# Reading an Interface One Swap at a Time: A Minibinder on Integration Host Factor Subunit Beta

The target is integration host factor subunit beta, from bacteria, half of a protein best known for bending DNA. Every structure and every binding effect described here is computed; nothing has been measured.

Target sequence: MIKNDIALAIEKNSEFNRAKSLLIVESILKSLKAALEKNQKVEIRGFGSFRVVDKKTGFGRDIRRKKQIKIEKGKRIKFRSGQELKNTLVRK

Starting binder sequence: SSKKEEKEMRKALRALVKVVAKDLKEVKKGADKDDKEEIKEILAGLEKVEEMSKDPKVGAASLLELMAFTILIYLSFVAGYDALLQ

Structure prediction before any mutation:
């Protein structure tokens, strides 16, 4: 599902055909999955790092359904900006 | 050729940035204070990606890394981490 959505955006806005667009997306997703599963962290030079952290269990709010839901055990990704990106933010 | 492929990758990257930034701005509207600050920093990151996509000195390997960053943002804040695992 998500692979197709991303690949469609690439296909619509380039001369890459569908097959090549899917290959690009699949290659990137495979690399990201492997890195996050092994290291629980991906660092992107000039931007910062993404970390795999545990979700807080308990109850949260489902914005679409406007009601309280139980937050199940699982993982999420948290981003922390690096100094170079923070310097760009100060300029603004 | 290698130059033509880079040009097409830049077009694709810029389009992907626009889609992800639009969706991320919608997520920000419903986020709490701490998540809004995190999303603000991420939107600045996407702005830097767009700038780099226009820089002719940024080569194909760097363009792929920028696409990976943009996709990772989408997975982290729009689609959810579980979508990567499926």
């Amino acid at each position: 599902m998500i692979k197709n959505d991303i690949a469609l955006a690439i296909e619509k806005n380039s001369e890459f055909n569908r097959a090549k667009s899917l290959l690009i997306v699949e290659s990137i997703l495979k690399s990201l999955k492997a890195a996050l599963e092994k290291n629980q962290k991906v660092e992107i030079r000039g931007f910062g790092s993404f970390r795999v952290v545990d979700k807080k269990t308990g109850f949260g709010r489902d914005i679409r359904r406007k009601k309280q839901i139980k937050i199940e055990k699982g993982k999420r990704i948290k981003f922390r900006s690096g100094q170079e990106l923070k310097n760009t933010l100060v300029r603004k | 050729s290698s130059k033509k492929e880079e040009k097409e990758m830049r077009k694709a990257l810029r389009a992907l940035v626009k889609v992800v930034a639009k969706d991320l701005k919608e997520v920000k509207k419903g986020a709490d204070k701490d998540d809004k600050e995190e999303i603000k920093e991420i939107l600045a990151g996407l702005e830097k990606v767009e700038e780099m996509s226009k820089d002719p000195k940024v080569g194909a390997a760097s363009l792929l890394e920028l696409m990976a960053f943009t996709i990772l943002i989408y997975l982290s804040f729009v689609a959810g981490y579980d979508a990567l695992l499926q």

The binder is an 86-residue minibinder of three helices and a short tail. In the starting model, helix 1 runs along the target's first helix and the loop after it. E5 pairs with the target's K20, while E8 and M9 sit near E15 and F16. Helix 2 covers a different edge: I42 touches the target's F79, K48 reaches G46, F47 and E84, and A44 rests on L89. Helix 3 is the greasy center, where M67, F69, I71 and L72 face a hydrophobic surface that includes the target's I6, I28, L32, V42, F47 and F50. In the tail, Y81 lies over the strand residues K75 and I77.

Each mutant below carries one swap and is compared with the current lead, which at first is this starting design. Before reading each outcome, try to guess it from the residue and its neighborhood.

## 1. K11→P

Carrying K11→P, the binder is predicted to be unchanged in binding relative to the current lead, which stays as it is. K11, on helix 1, makes only slight contact with the target's N13, and P11 does little more, grazing N13 and S14. Proline usually suits the middle of a helix poorly, yet no penalty appears here. A likely reason is that this side chain contributes little to begin with.

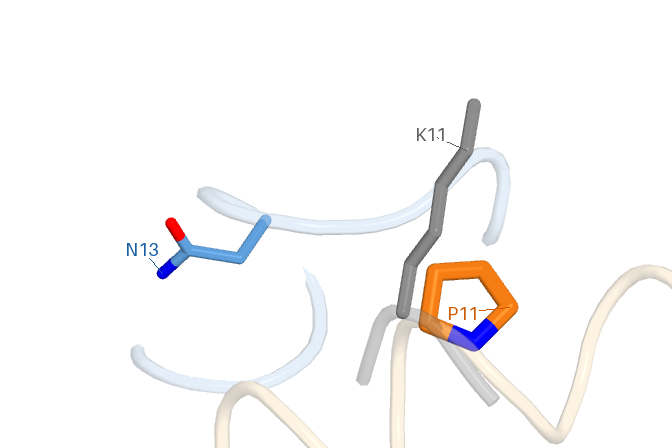
K11→P in close-up, with the old side chain in gray, the new one in orange and the target's N13 in blue. Throughout, dashed lines are the polar contacts of just the one model drawn; only those that persist from model to model count as bonds in the text.

## 2. F77→Y

What F77→Y produces, where the target is concerned, is tighter predicted binding, and Y77 joins the current lead. On helix 3, F77 only skims the target's I77 and F79. Y77 rests against F79 and hydrogen-bonds to its backbone, while the binder's E38 gives up its own bond to that backbone. Tyrosine is phenylalanine plus a hydroxyl, so the gain plausibly comes from adding a polar group without losing the ring.

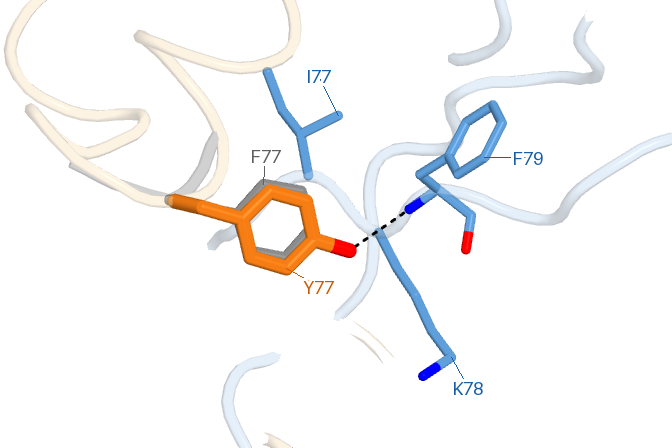
F77→Y in close-up, with the target's I77, K78 and F79.

## 3. K48→R

K48→R: no predicted change in binding, so K48 stays in the current lead. On helix 2, K48 hydrogen-bonds to the backbone of the target's G46, lies against F47 and forms a salt bridge with E84. R48 does all three as well. Both side chains are long and positively charged, which probably explains why one stands in for the other.

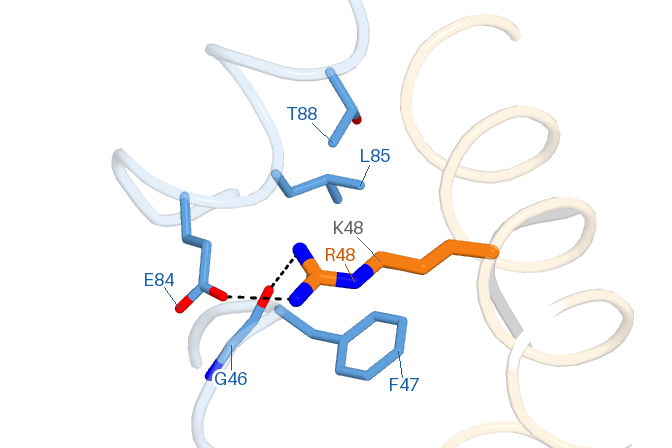
K48→R in close-up, with the target's G46, F47, E84, L85 and T88.

## 4. F69→Y

Central on helix 3, F69→Y in the binder is predicted to leave binding to the target as is; the current lead keeps F69. The phenylalanine sits among the target's I44, F47, F50 and F79, and Y69 touches the same four residues. The aromatic ring is retained, and the added hydroxyl finds no recorded partner, which fits a neutral result.

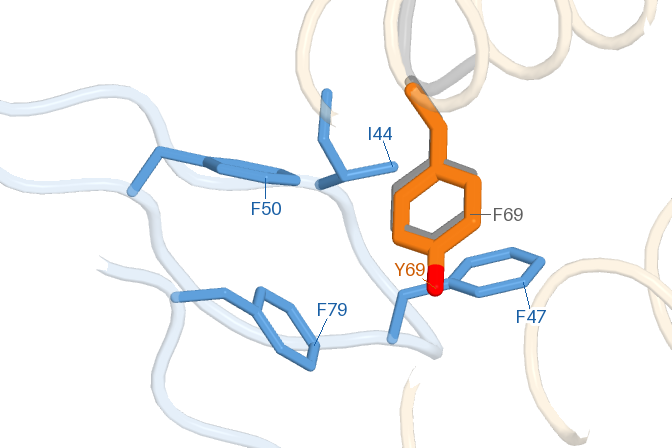
F69→Y in close-up, with the target's I44, F47, F50 and F79.

## 5. L72→V

Carrying L72→V, the binder is predicted to be greatly impaired in binding relative to the current lead, which keeps L72. This helix 3 leucine touches the target's L32, V42 and F50. The shorter V72 still meets L32 and F50 but loses V42, and contacts made by helix 1 residues E5, A12 and L16 also drop out. The likeliest reason is lost bulk at a greasy contact, although the size of the drop is more than one missing neighbor would suggest.

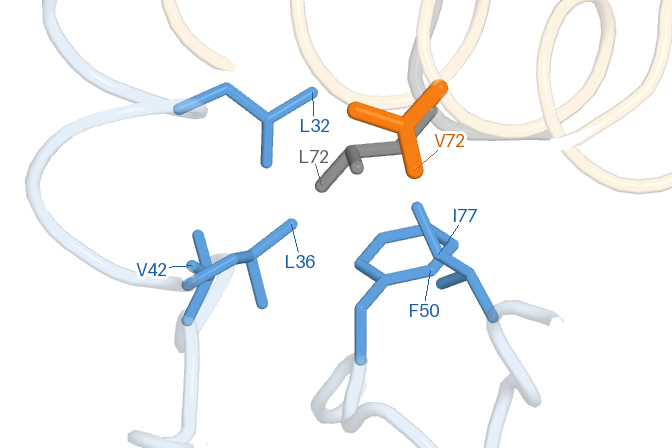
L72→V in close-up, with the target's L32, L36, V42, F50 and I77.

## 6. M67→I

What M67→I produces, where the target is concerned, is weaker predicted binding, so M67 remains in the current lead. On helix 3, M67 touches the target's I10 and I24. I67 loses both and meets I28 instead. Both side chains are hydrophobic, but isoleucine is shorter and branched, so reduced reach is a reasonable explanation.

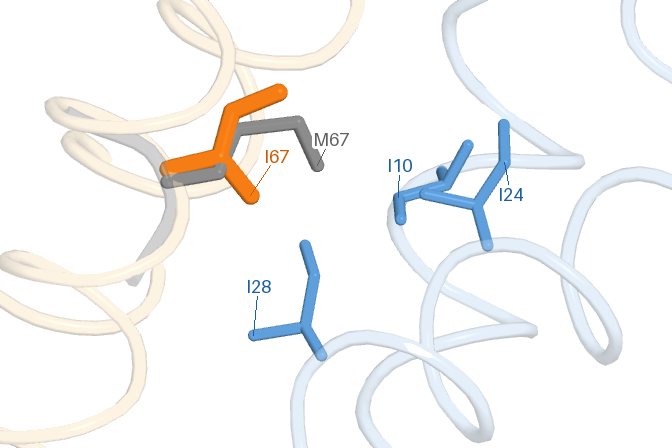
M67→I in close-up, with the target's I10, I24 and I28.

## 7. I42→L

I42→L: a better binder, by prediction, and L42 joins Y77 in the current lead. On helix 2, I42 touches the target's F79 alone, whereas L42 reaches both F79 and F50. The two residues have the same number of atoms but different shapes, and the leucine seems to suit this aromatic pair better. New salt bridges also appear from D35 to the target's R76 and K78, and from E47 to K92, so the extra F50 contact may not be the whole story.

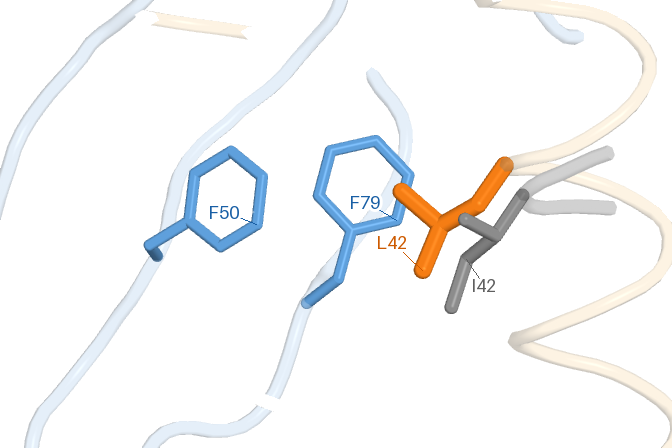
I42→L in close-up, with the target's F50 and F79.

## 8. K48→R

On helix 2, now beside L42, K48→R in the binder is predicted to leave binding to the target as is, and the current lead keeps K48. In this lead, K48 holds the backbone of the target's G46 and touches F47, without the earlier salt bridge to E84. R48 keeps both contacts and restores the bridge, while E47 loses its link to K92. The regained charge pair brings no visible benefit, perhaps because one bridge is exchanged for another.

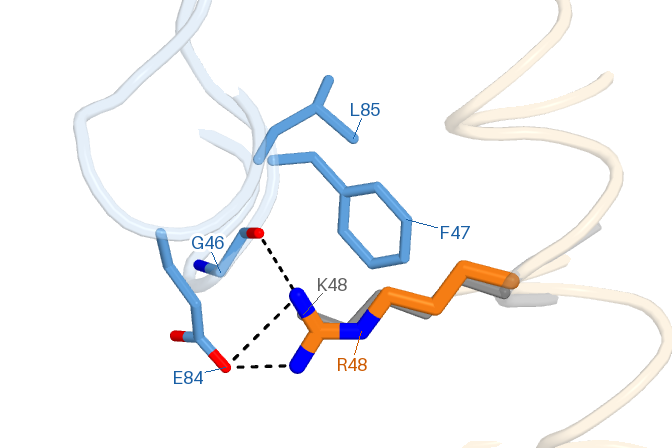
K48→R in close-up against the lead with L42, with the target's G46, F47, E84 and L85.

## 9. I73→A

Carrying I73→A, the binder is predicted to be unchanged in binding relative to the current lead, which retains I73. This helix 3 isoleucine leans on the target's F50, and the much smaller A73 hardly reaches it. Y77 also loses its hydrogen bond to F79's backbone, while K11 gains a salt bridge with E15. These contacts alone do not explain why so much trimming goes unpunished.

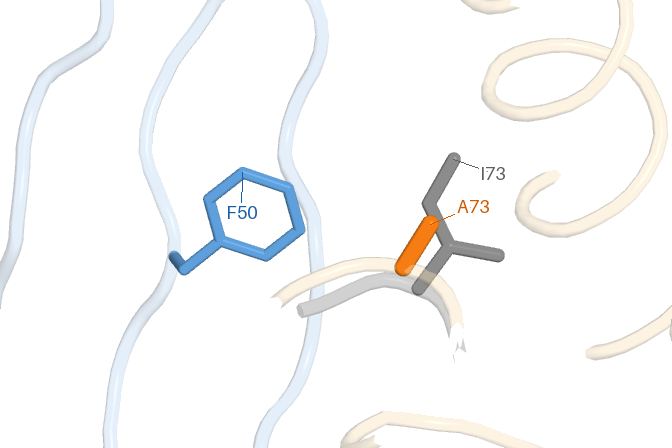
I73→A in close-up, with the target's F50.

## 10. E8→L

What E8→L produces, where the target is concerned, is unaltered predicted binding, and E8 stays in the current lead. On helix 1, E8 hydrogen-bonds to the backbone of the target's E15 and touches F16, but its negative charge sits close to E15's own. L8 gives up the bond, removes the clash of charges and keeps F16. Those effects may roughly cancel.

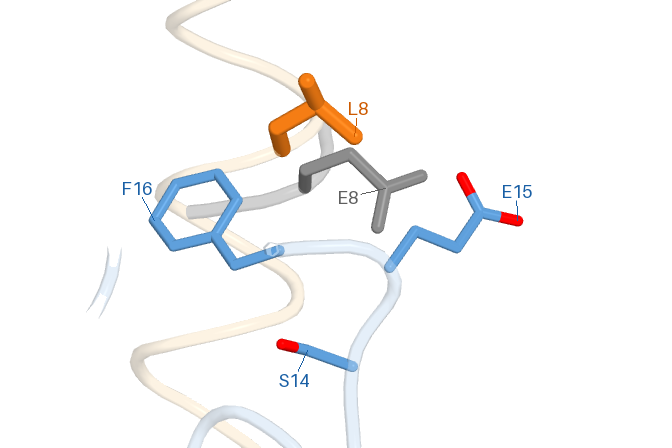
E8→L in close-up, with the target's S14, E15 and F16.

## 11. Y81→Q

Y81→Q: a better binder, by prediction, and Q81 joins Y77 and L42 in the current lead. In the tail, Y81 spreads over the target's V52, K75, R76 and I77. Q81 covers less, keeping only R76 in side-chain packing, but hydrogen-bonds to the backbone of K75 and I77. The salt bridges of D35 and E47 disappear, yet the prediction still improves. The plausible lesson is that a polar amide suits this exposed stretch of strand backbone better than a broad ring.

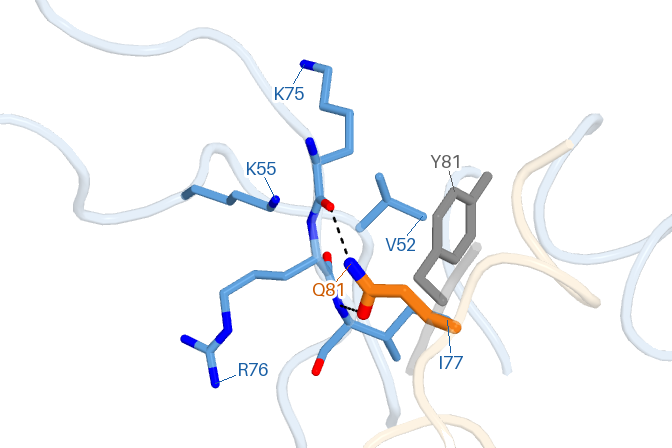
Y81→Q in close-up, with the target's V52, K55, K75, R76 and I77.

## 12. K48→R

On helix 2, now alongside Q81, K48→R in the binder is predicted to leave binding to the target as is; K48 remains in the current lead. Here K48 again holds G46's backbone, F47 and the target's E84, but R48 keeps only F47. The lost polar contacts might be expected to cost something, and the contacts do not show why they don't. Across three backgrounds, the position accepts either long, positive side chain.

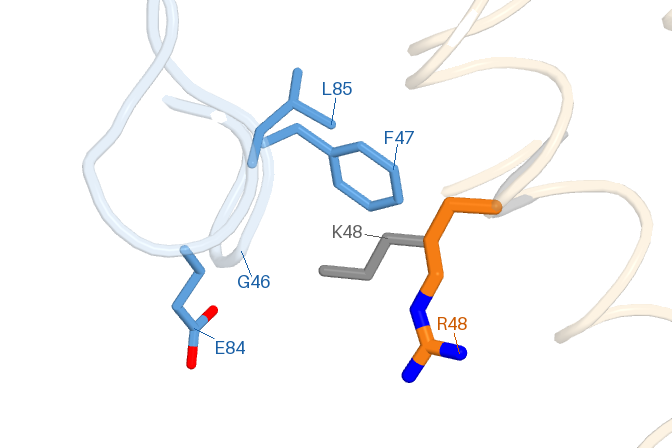
K48→R in close-up against the lead with Q81, with the target's G46, F47, E84 and L85.

## 13. I73→A

Carrying I73→A, the binder is predicted to be impaired in binding relative to the current lead, which keeps I73. As before, the helix 3 side chain loses its hold on the target's F50. That same loss was neutral before Q81 arrived, so it cannot account for this result alone. This time L16 also loses I10, E38 loses its salt bridge with K78, and S76 loses I77; the background evidently matters.

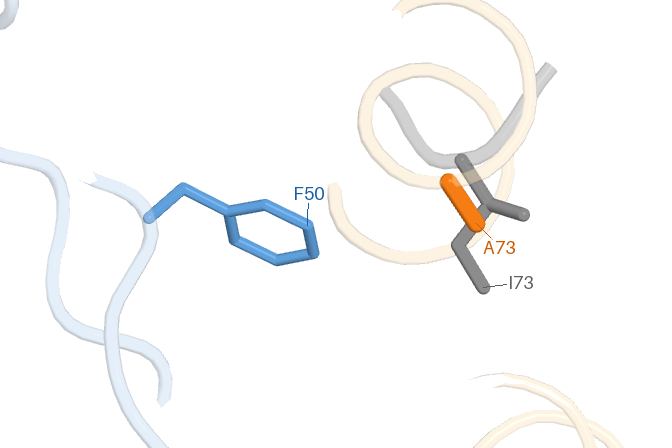
I73→A in close-up against the lead with Q81, with the target's F50.

## 14. E38→K

What E38→K produces, where the target is concerned, is weaker predicted binding, so the current lead retains E38. On helix 2, E38 forms a salt bridge with the target's K78. K38 loses it and instead contacts F79, including a hydrogen bond to its backbone. Reversing the charge beside a positive lysine is the likely problem, and the new bond does not make up for it.

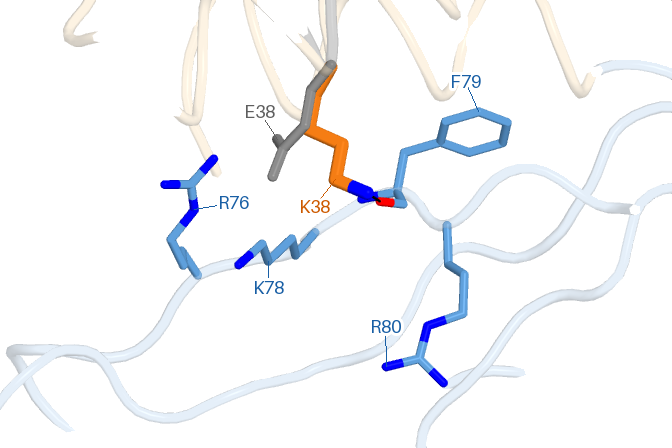
E38→K in close-up, with the target's R76, K78, F79 and R80.

## 15. E8→K

E8→K: a worse binder, by prediction, and E8 stays in the current lead. On helix 1, K8 still touches the target's E15 and F16 but loses the hydrogen bond to E15's backbone. Opposite charges now face each other, which might have been expected to help. E8→L lost the same bond without a penalty, in an earlier lead, so the contacts leave this drop unexplained.

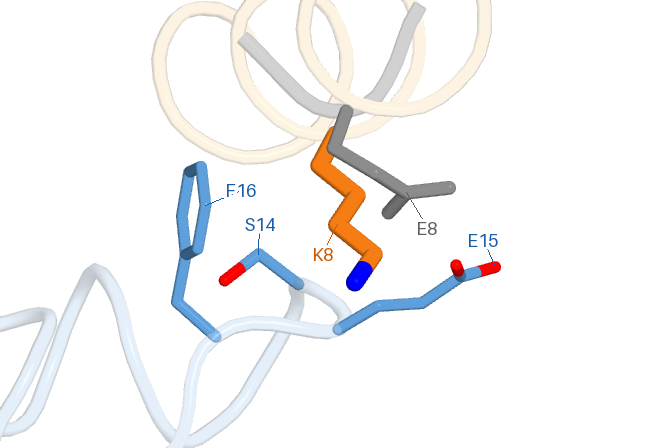
E8→K in close-up, with the target's S14, E15 and F16.

## 16. L42→K

On helix 2, L42→K in the binder is predicted to weaken binding to the target greatly, and the current lead keeps L42. The leucine touches the target's F50 and F79, while K42 retains only F79. E38's salt bridge with K78 and Y77's bond to F79's backbone vanish too. A charged side chain is poorly matched to an aromatic, greasy contact, which probably drives much of the loss.

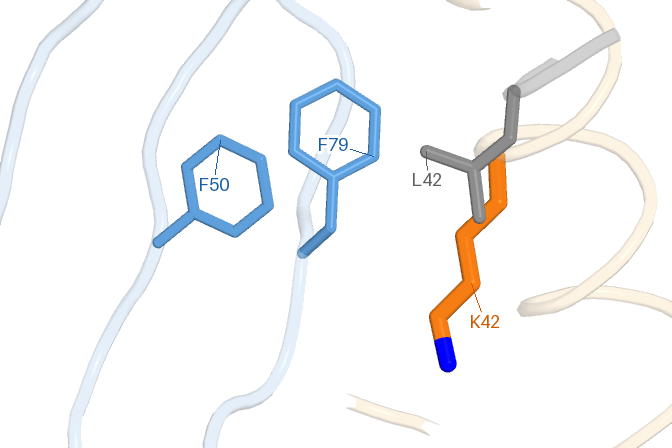
L42→K in close-up, with the target's F50 and F79.

## 17. A15→S

Carrying A15→S, the binder is predicted to be unchanged in binding relative to the current lead, which keeps A15. On helix 1, A15 rests against the target's N13. S15 does too, and adds hydrogen bonds to N13 and to A9's backbone, while L16 loses I10. The new bonds look attractive, but the contacts do not settle why they bring no predicted gain.

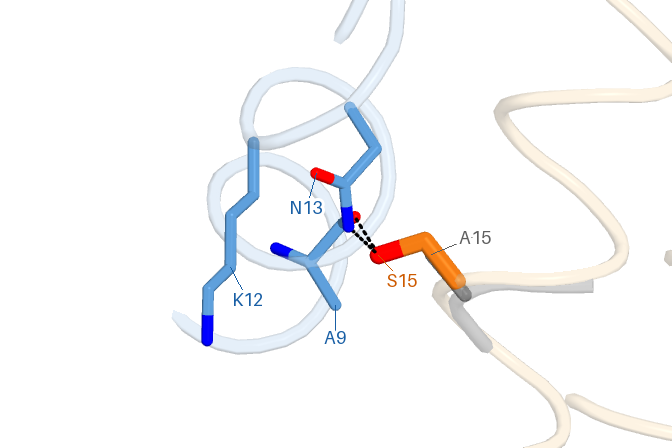
A15→S in close-up, with the target's A9, K12 and N13.

## 18. D34→R

What D34→R produces, where the target is concerned, is unaltered predicted binding, and D34 stays in the current lead. At its place on helix 2, D34 has only a faint contact with the target's K56, and R34 has no lasting contact at all. Even a full charge reversal probably matters little where the side chain hardly meets the target.

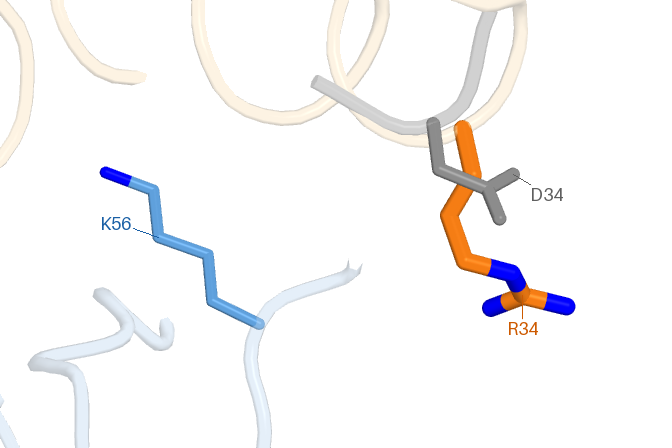
D34→R in close-up, with the target's K56.

## 19. A44→M

A44→M: no predicted change in binding, so A44 stays in the current lead. On helix 2, A44 touches the target's L89, and M44 touches the same residue and no other. The larger hydrophobic side chain finds no additional partner, which is probably why its extra size earns nothing.

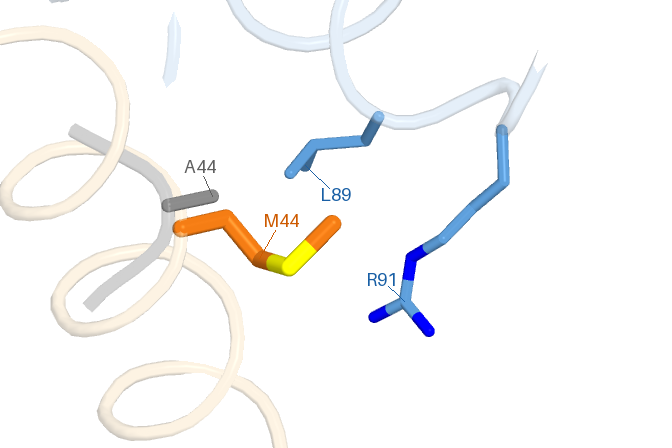
A44→M in close-up, with the target's L89 and R91.

## The lead after the last mutant

The overall best design carries three swaps from the start: I42→L, F77→Y and Y81→Q. Together they give a binder predicted to be far better than the starting design, with a confidently modelled interface.

Final binder sequence: SSKKEEKEMRKALRALVKVVAKDLKEVKKGADKDDKEEIKELLAGLEKVEEMSKDPKVGAASLLELMAFTILIYLSYVAGQDALLQ

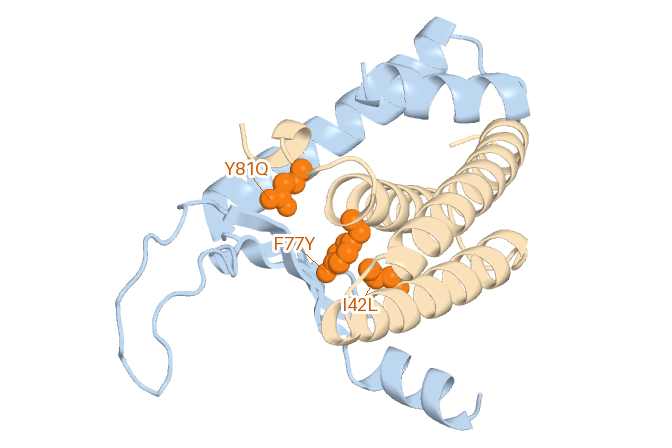
The whole final complex, with the target in pale blue, the binder in pale orange and the side chains that differ from the start as orange spheres.

## What this target wants from a binder

The predictions favor a well-filled hydrophobic center. Position 72 wants leucine, since valine costs a great deal, and position 67 prefers methionine to isoleucine. Position 42, facing the target's F50 and F79, favors leucine over isoleucine and strongly disfavors lysine. Position 69 accepts either phenylalanine or tyrosine. At position 73, isoleucine is the safer choice: alanine is neutral in one lead and harmful in a later one.

Around that center, polar groups help where they meet the strand's backbone. Tyrosine at 77 is favored over phenylalanine, and glutamine at 81 over tyrosine, though other contacts shift in both cases. Hydrogen bonds are no guarantee, however, as serine at 15 shows.

Charge needs matching to place. Near the target's K78, position 38 favors glutamate over lysine. Near G46, F47 and E84, position 48 takes lysine or arginine equally well. At position 8, glutamate and leucine come out alike, while lysine is best avoided, for reasons the contacts leave open.

Positions 11, 34 and 44 show no predicted gain from the swaps tried. Effort is better spent on side chains that truly meet the target, avoiding lost bulk in the center, charge against its aromatic residues, and positive charge beside K78.